The binder covers a mostly helical surface of ATP synthase subunit delta from the FCB group, where a hydrophobic patch lies between arginines on one side and glutamates on the other.

Target sequence: MNAPEVVRRYAATLLEAAAELKSEAQVQADVERLQATLEVSAELSSCLRNRLMDSQVHRSLLESLFAGKVQPLTLNFLLLLAERRRAGLLPEILAAFTDLFDARQGILQAEVRSAVELSEEQREQLRQRLEVYTGKQVRLSARVDSSLKGGAIAQVGDTVFDGSLVRHLQRLQEQLAGALATHR

Starting minibinder, 71 residues: MTKEEFLKLFEESLEEVKEFAERSDGSEEDELKGEAYSIVISLGKEYVNSDDEEELERAINLIRNYRKEFQ

This is the structural model for those sequences.
Amino acid sequence: MNAPEVVRRYAATLLEAAAELKSEAQVQADVERLQATLEVSAELSSCLRNRLMDSQVHRSLLESLFAGKVQPLTLNFLLLLAERRRAGLLPEILAAFTDLFDARQGILQAEVRSAVELSEEQREQLRQRLEVYTGKQVRLSARVDSSLKGGAIAQVGDTVFDGSLVRHLQRLQEQLAGALATHR
Amino acid sequence: MTKEEFLKLFEESLEEVKEFAERSDGSEEDELKGEAYSIVISLGKEYVNSDDEEELERAINLIRNYRKEFQ
């Protein structure tokens, strides 16, 4: 079985359907909700990966958890995955969908590695500063990298910012705000 | 207003999937291609009873556009 090709095919098919049905943004919001649920529930993730389970069990579980909570297109897609014995690929399919969605929308993906976990407020401030700097929408993901001795590293596309990232972006943002105020 | 058109498209698309499977040599690539088309048909089919004519038309276009790329 060629799992990377299957993952890509399902993700692309869902995105094309969402685009035609003019529900791309709503489906991406559902994808984010599903990813968050899978991240906090190892039991759900393990259940979906259990290949000995009857496909009807996967279908019933997904319907029970998500009916009325996601778009009809999203729900129907989940049920089709179960029927085709592909429920175990859901995390990978969701990630691939986000990659394709971001590419279509011109959203830059940024990864931040830090010695300690960033707060939600710190993540949002960094995301906003990166958006000002790049002039584009940014999707920020963060992970802890204990090998860092302090500070943070951000990668936006091919560009890497070192451990002075927050301070550098703060100074740039302040300079731009001052420049805009004098252009009036 | 386009429900009859949808049912005709749905039946034609199912026949095309069947014909593709008969022509296929059973390769993994062909199986995935046929599966993707079947997924598109199934996703579109869920809108057959939509009271929103624009929604139904978009579902028809989804199948029609994928059909072109499939064949």

Binder helix 2 runs across target Tyr10, Thr13, Phe77 and Leu80, while helix 3 meets target Ala17, Glu20, Leu21 and Lys22. Every complex described here is a computed model, and every binding outcome is a prediction drawn from such models, with nothing measured. Each round modifies the parent sequence, meaning the best design so far, and is compared with it.

Round 1 tests R58D/L62M. Binder Arg58 rests against target Leu21 and Lys22, and binder Leu62 against target Ala17 and Glu20. The pair is predicted to weaken binding greatly and is dropped. No reliable pose emerges. Aspartate may be repelled by target Glu20, but its effect cannot be separated from that of the methionine.

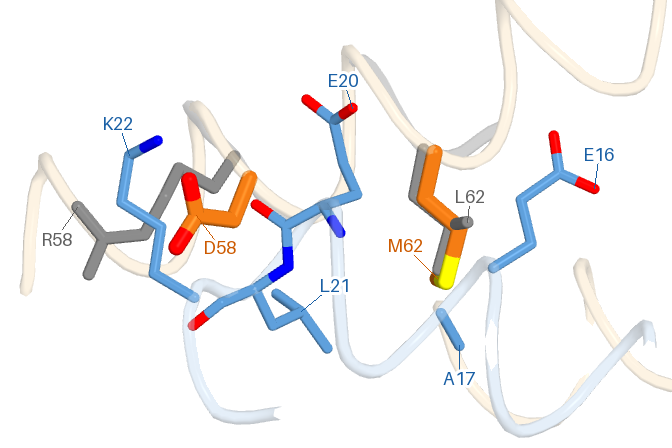
R58D/L62M overlaid on the parent pose near target Ala17, Glu20, Leu21 and Lys22, with old side chains gray, new ones orange and target residues blue. Dashes in these pictures mark polar contacts in a single prediction; the description keeps to bonds found in a majority of the models.

Round 2 makes N61D, where the binder asparagine only grazes target Glu20. Predicted binding is reduced, so Asn61 stays. The variant's placement is uncertain, though an added negative charge beside that glutamate is a plausible cost.

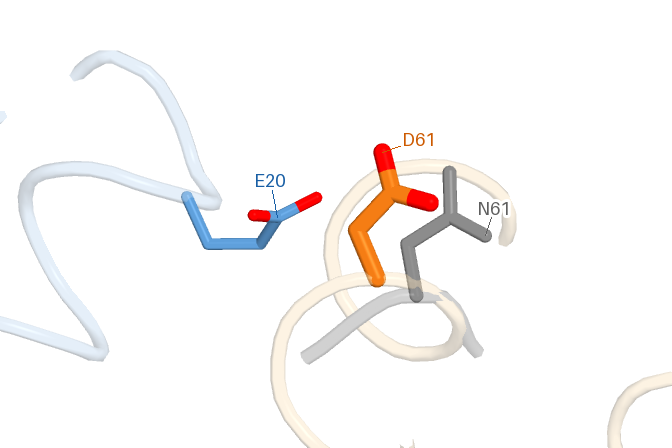
N61D overlaid on the parent pose beside target Glu20.

Round 3 introduces E35D. Binder Glu35 lies against target Tyr10, hydrogen bonds to it, and forms salt bridges with target Arg84 and Arg86. The substitution is predicted to impair binding and is not kept. No dependable complex is obtained; perhaps the shorter acid reaches these partners poorly in this background.

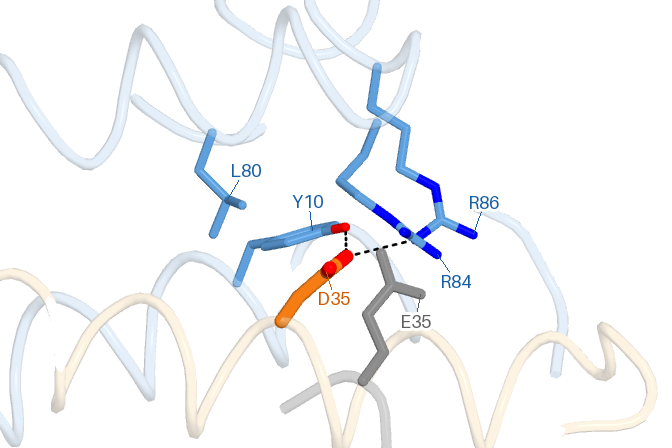
E35D with target Tyr10, Leu80, Arg84 and Arg86.

Round 4 combines E35D/L43A. Binder Glu35 has the partners just described, and binder Leu43 contacts target Leu73, Asn76, Phe77 and Leu80. The combination is predicted to strengthen binding and becomes the parent sequence. Asp35 keeps the hydrogen bond and both salt bridges and adds packing against target Leu80 and Arg84, while Ala43 touches target Leu21 and Leu73. Binder Glu28 and Glu31 gain salt bridges to target Arg86, and some contacts with target Asn2, Glu5 and Arg9 disappear. Since E35D alone is unfavorable, the smaller residue at 43 probably lets helix 2 settle where aspartate can reach.

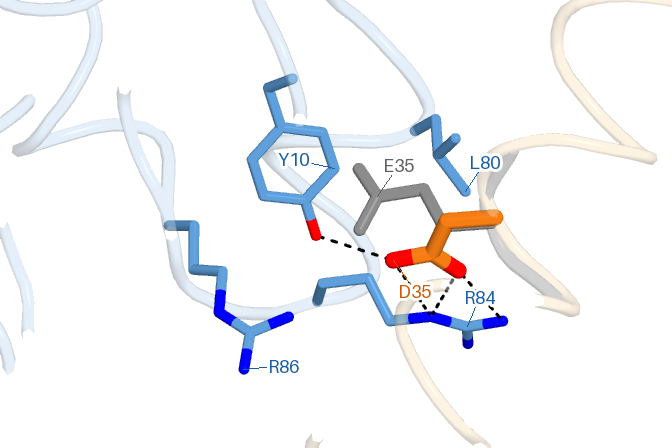
E35D among target Tyr10, Leu80, Arg84 and Arg86, with the old binder overlaid on the new pose.

Round 5 tries A36E/E46Q. In the current pose, binder Ala36 touches target Thr13 and binder Glu46 touches target Pro72. Predicted binding is improved, and both substitutions carry forward. Those contacts persist, while Glu36 adds a salt bridge to target Arg9 and Gln46 hydrogen bonds to the backbone of target Leu73. Binder Tyr66 also meets target Thr13. Either new polar interaction could account for the gain.

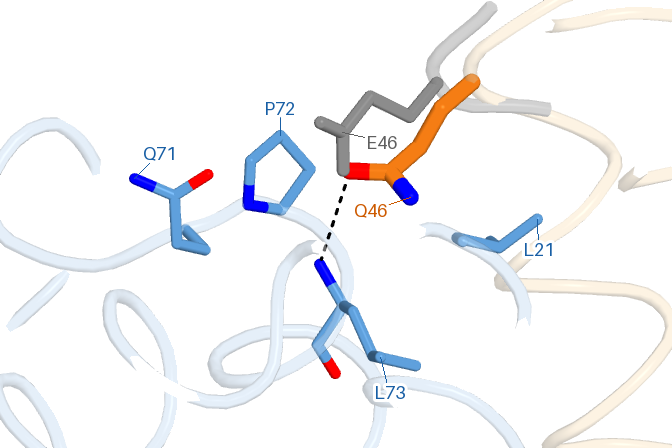
E46Q with target Leu21, Gln71, Pro72 and Leu73.

Round 6 examines D35A/N61Y. Binder Asp35 engages target Tyr10, Leu80, Arg84 and Arg86, whereas binder Asn61 just brushes target Glu20. The change is predicted to be severely damaging and is discarded. The model yields no convincing pose. Losing the carboxylate between two arginines is the likelier cause, although the bulky tyrosine may contribute.

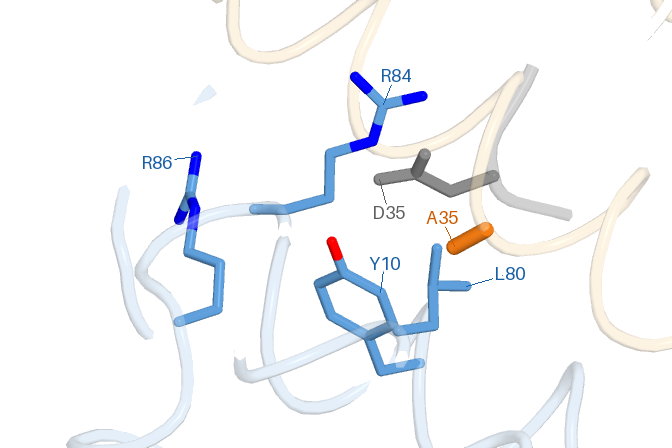
D35A with target Tyr10, Leu80, Arg84 and Arg86.

Round 7 makes A43S at the binder alanine lying against target Leu73. This is predicted to impair binding sharply, so Ala43 remains. The variant cannot be placed with confidence. Serine is only a little larger, which suggests that its hydroxyl is costly to bury on this nonpolar patch.

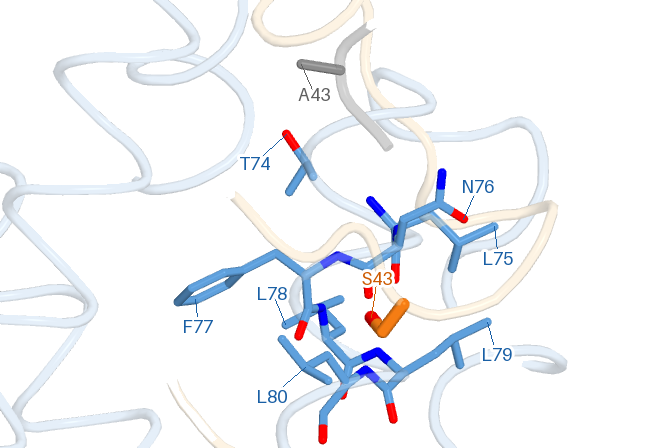
A43S overlaid on the parent pose near target Asn76, Phe77 and Leu80.

Round 8 tests E28V/Q46M. Binder Glu28 pairs with target Arg86, and binder Gln46 contacts target Pro72 and the Leu73 backbone. Predicted binding is greatly reduced, and neither is retained. There is no trustworthy pose to inspect, but these hydrophobic side chains cannot reproduce the salt bridge or the hydrogen bond, and either loss may matter.

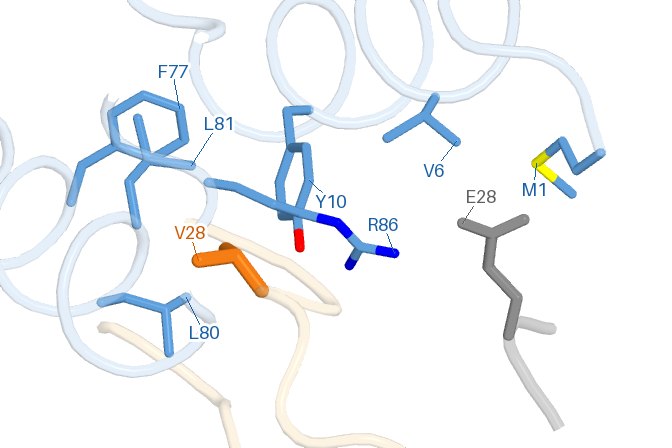
E28V overlaid on the parent pose near target Met1, Val6, Tyr10 and Arg86.

Round 9 introduces E29D/L62E. Binder Glu29 forms a salt bridge with target Arg9, and binder Leu62 covers target Ala17, Glu20 and Leu21. The pair is predicted to weaken binding markedly and is set aside. Asp29 keeps its bridge, but Glu62 loses the alanine and leucine contacts and brings its charge close to target Glu20. Repulsion and lost hydrophobic packing are the likely explanation.

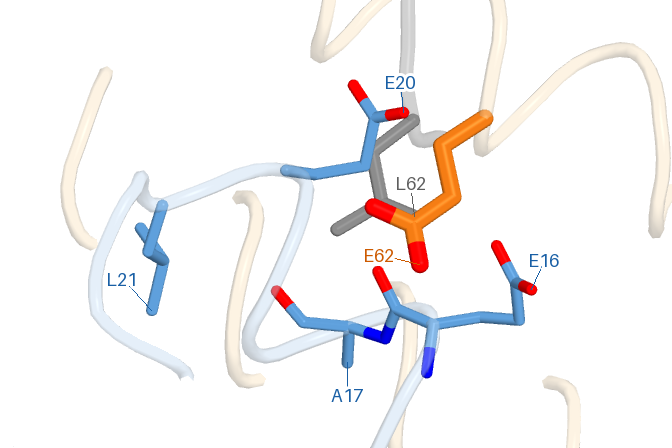
L62E with target Glu16, Ala17, Glu20 and Leu21.

Round 10 tries I39L/A43I. Binder Ile39 sits on target Thr13, Phe77 and Leu80, with binder Ala43 on target Leu73. Together they are predicted to be strongly damaging, and the parent sequence stands. Leu39 loses the threonine contact, while Ile43 gains no new partner. Altered branching at 39 or extra bulk at 43 may spoil the close fit of the helix.

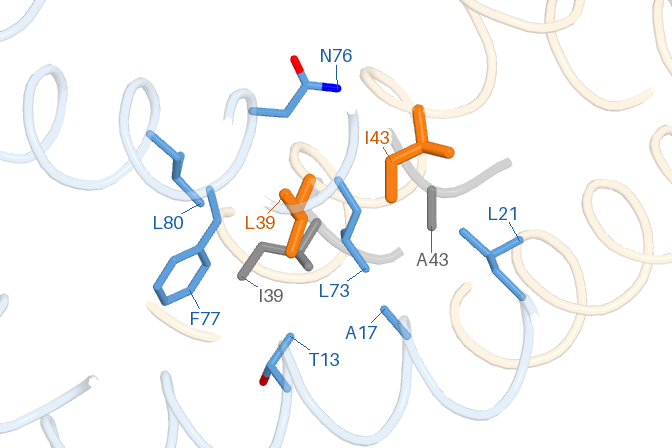
I39L/A43I with target Thr13, Leu73, Phe77 and Leu80.

Round 11 combines E28M/D35Y/Y47F. Binder Glu28 and Asp35 both pair with target Arg86, Asp35 also engages target Tyr10, Leu80 and Arg84, and binder Tyr47 touches target Leu21. Predicted binding is much reduced, so all three are dropped. The complex is poorly defined. Removing two acids from the target's basic edge seems more consequential than removing the hydroxyl at 47, though none is tested alone.

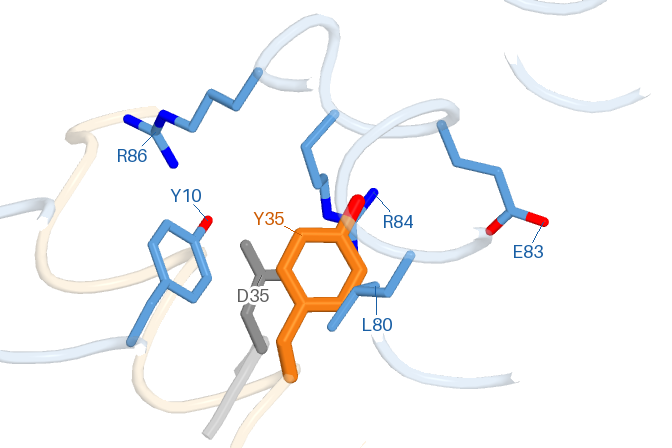
D35Y overlaid on the parent pose near target Tyr10, Glu83, Arg84 and Arg86.

Round 12 examines D35Y/N61R/Y66L. Binder Asp35 bridges target Arg84 and Arg86, binder Asn61 skims target Glu20, and binder Tyr66 lies on target Thr13 and Glu16. The set is predicted to impair binding heavily and is rejected. No reliable arrangement emerges. Tyrosine at 35 lacks the charge to pair with the arginines, and losing the ring at 66 may add to the cost.

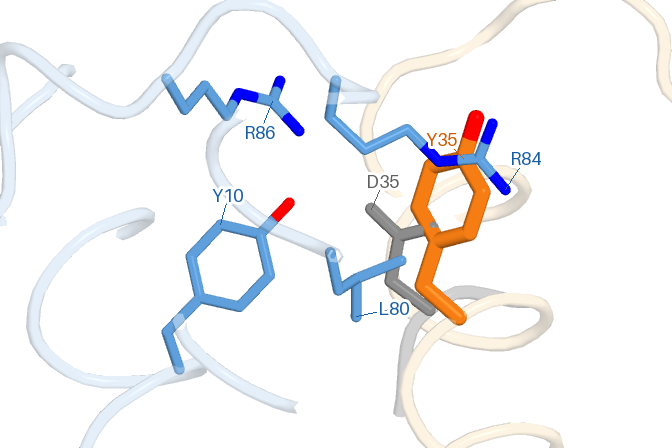
D35Y overlaid on the parent pose near target Tyr10, Leu80, Arg84 and Arg86.

Round 13 tests L32D/D35Y/A43R. Binder Leu32 contacts target Met1, Val6, Arg9 and Tyr10, while binder Asp35 holds the arginine pair and binder Ala43 meets target Leu73. This is predicted to weaken binding severely and goes no further. The pose is unresolved, but charging two nonpolar contact sites while neutralizing Asp35 plausibly mismatches the surface at all three places.

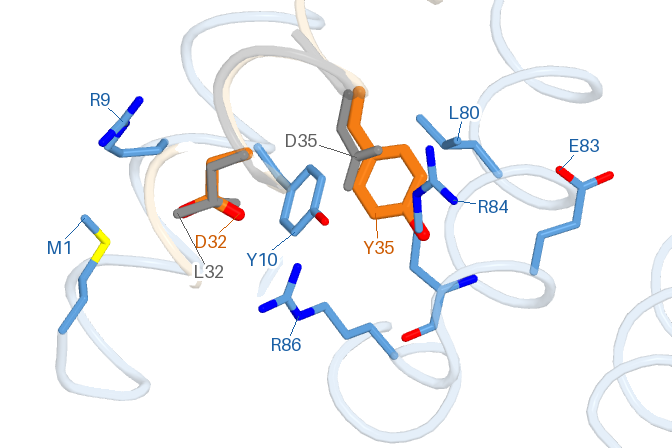
L32D/D35Y overlaid on the parent pose near target Met1, Arg9, Tyr10, Arg84 and Arg86.

Round 14 makes E29D/L32W. Binder Glu29 pairs with target Arg9, and binder Leu32 nestles among target Met1, Val6, Arg9 and Tyr10. Predicted binding is sharply reduced, leaving the parent sequence in place. Trp32 misses target Val6, Asp29 has no stable partner, and binder Glu28 loses its bridge to target Arg86. Because Asp29 can reach Arg9 in round 9, the large indole may be displacing this end of the helix.

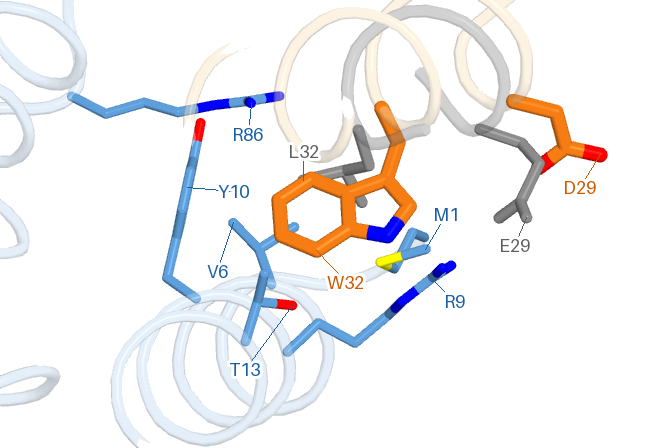
E29D/L32W with target Met1, Val6, Arg9, Tyr10 and Arg86.

Round 15 introduces S38T at a binder serine with no consistent target contact. It is predicted to be advantageous and enters the parent sequence. Thr38 has no lasting partner either, so the contacts do not explain the gain.

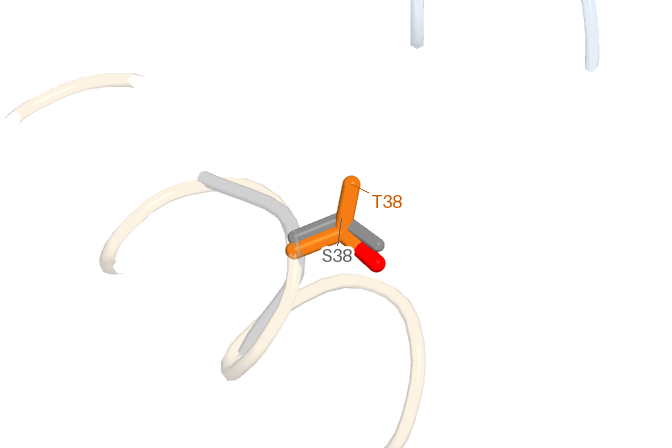
S38T, with no target residue near enough to be drawn.

Round 16 tries G34S/E55M/N65K, at three binder positions that make no persistent contact with the target. The set is predicted to improve binding and is kept. Met55 reaches target Leu21, Lys65 forms a salt bridge with target Glu16, and Ser34 stays without a partner. Binder Thr38 now touches target Leu80, binder Glu54 pairs with target Lys22, and binder Arg58 hydrogen bonds to the backbone of target Glu20. Meanwhile, binder Glu31 releases target Arg84 and Arg86, and binder Ser42 loses a hydrogen bond to target Asn76. Closer engagement of helix 3 probably outweighs these losses, although no single substitution can be credited.

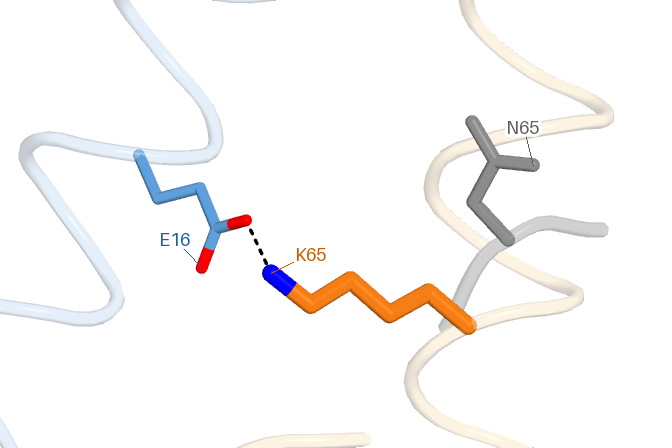
N65K with target Glu16.

The best design carries G34S/E35D/A36E/S38T/L43A/E46Q/E55M/N65K. Its predicted binding is greatly improved over the start, and its interface is modeled with confidence.

Final sequence: MTKEEFLKLFEESLEEVKEFAERSDGSEEDELKSDEYTIVISAGKQYVNSDDEEMLERAINLIRKYRKEFQ

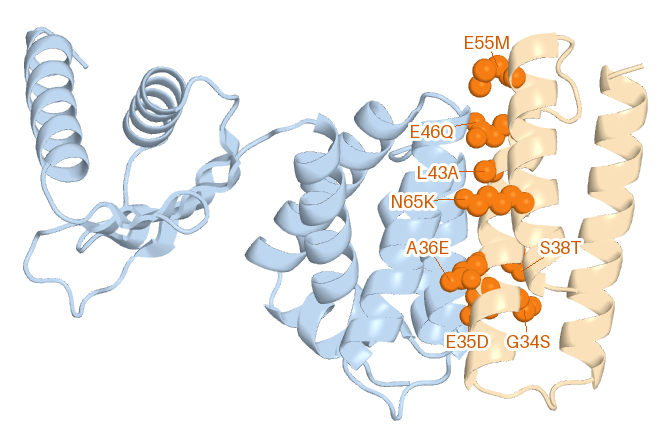
The whole final complex, with the target pale blue, the binder pale orange and side chains that differ from the start as orange spheres.

The predictions favor a binder that is acidic toward the target's arginines, nonpolar in the middle and basic toward its glutamates. On helix 2, Asp35 engages target Tyr10, Arg84 and Arg86, supported by binder Glu28 at Arg86 and binder Glu29 and Glu36 at target Arg9. The shorter acid at 35 is favored only in company with the small, nonpolar Ala43. Binder Leu32 and Ile39 supply closely fitted hydrophobic packing, and threonine is preferred to serine at 38. On helix 3, the favored arrangement puts Leu62 and Met55 against target Leu21, with binder Arg58 and Lys65 facing target Glu20 and Glu16.

The predictions disfavor acids near target Glu20 and serine at binder position 43. They also disfavor variants that remove the acids at 28 or 35, reshape 39, or put bulky or charged side chains at 32 or 43, although that evidence comes from combined substitutions.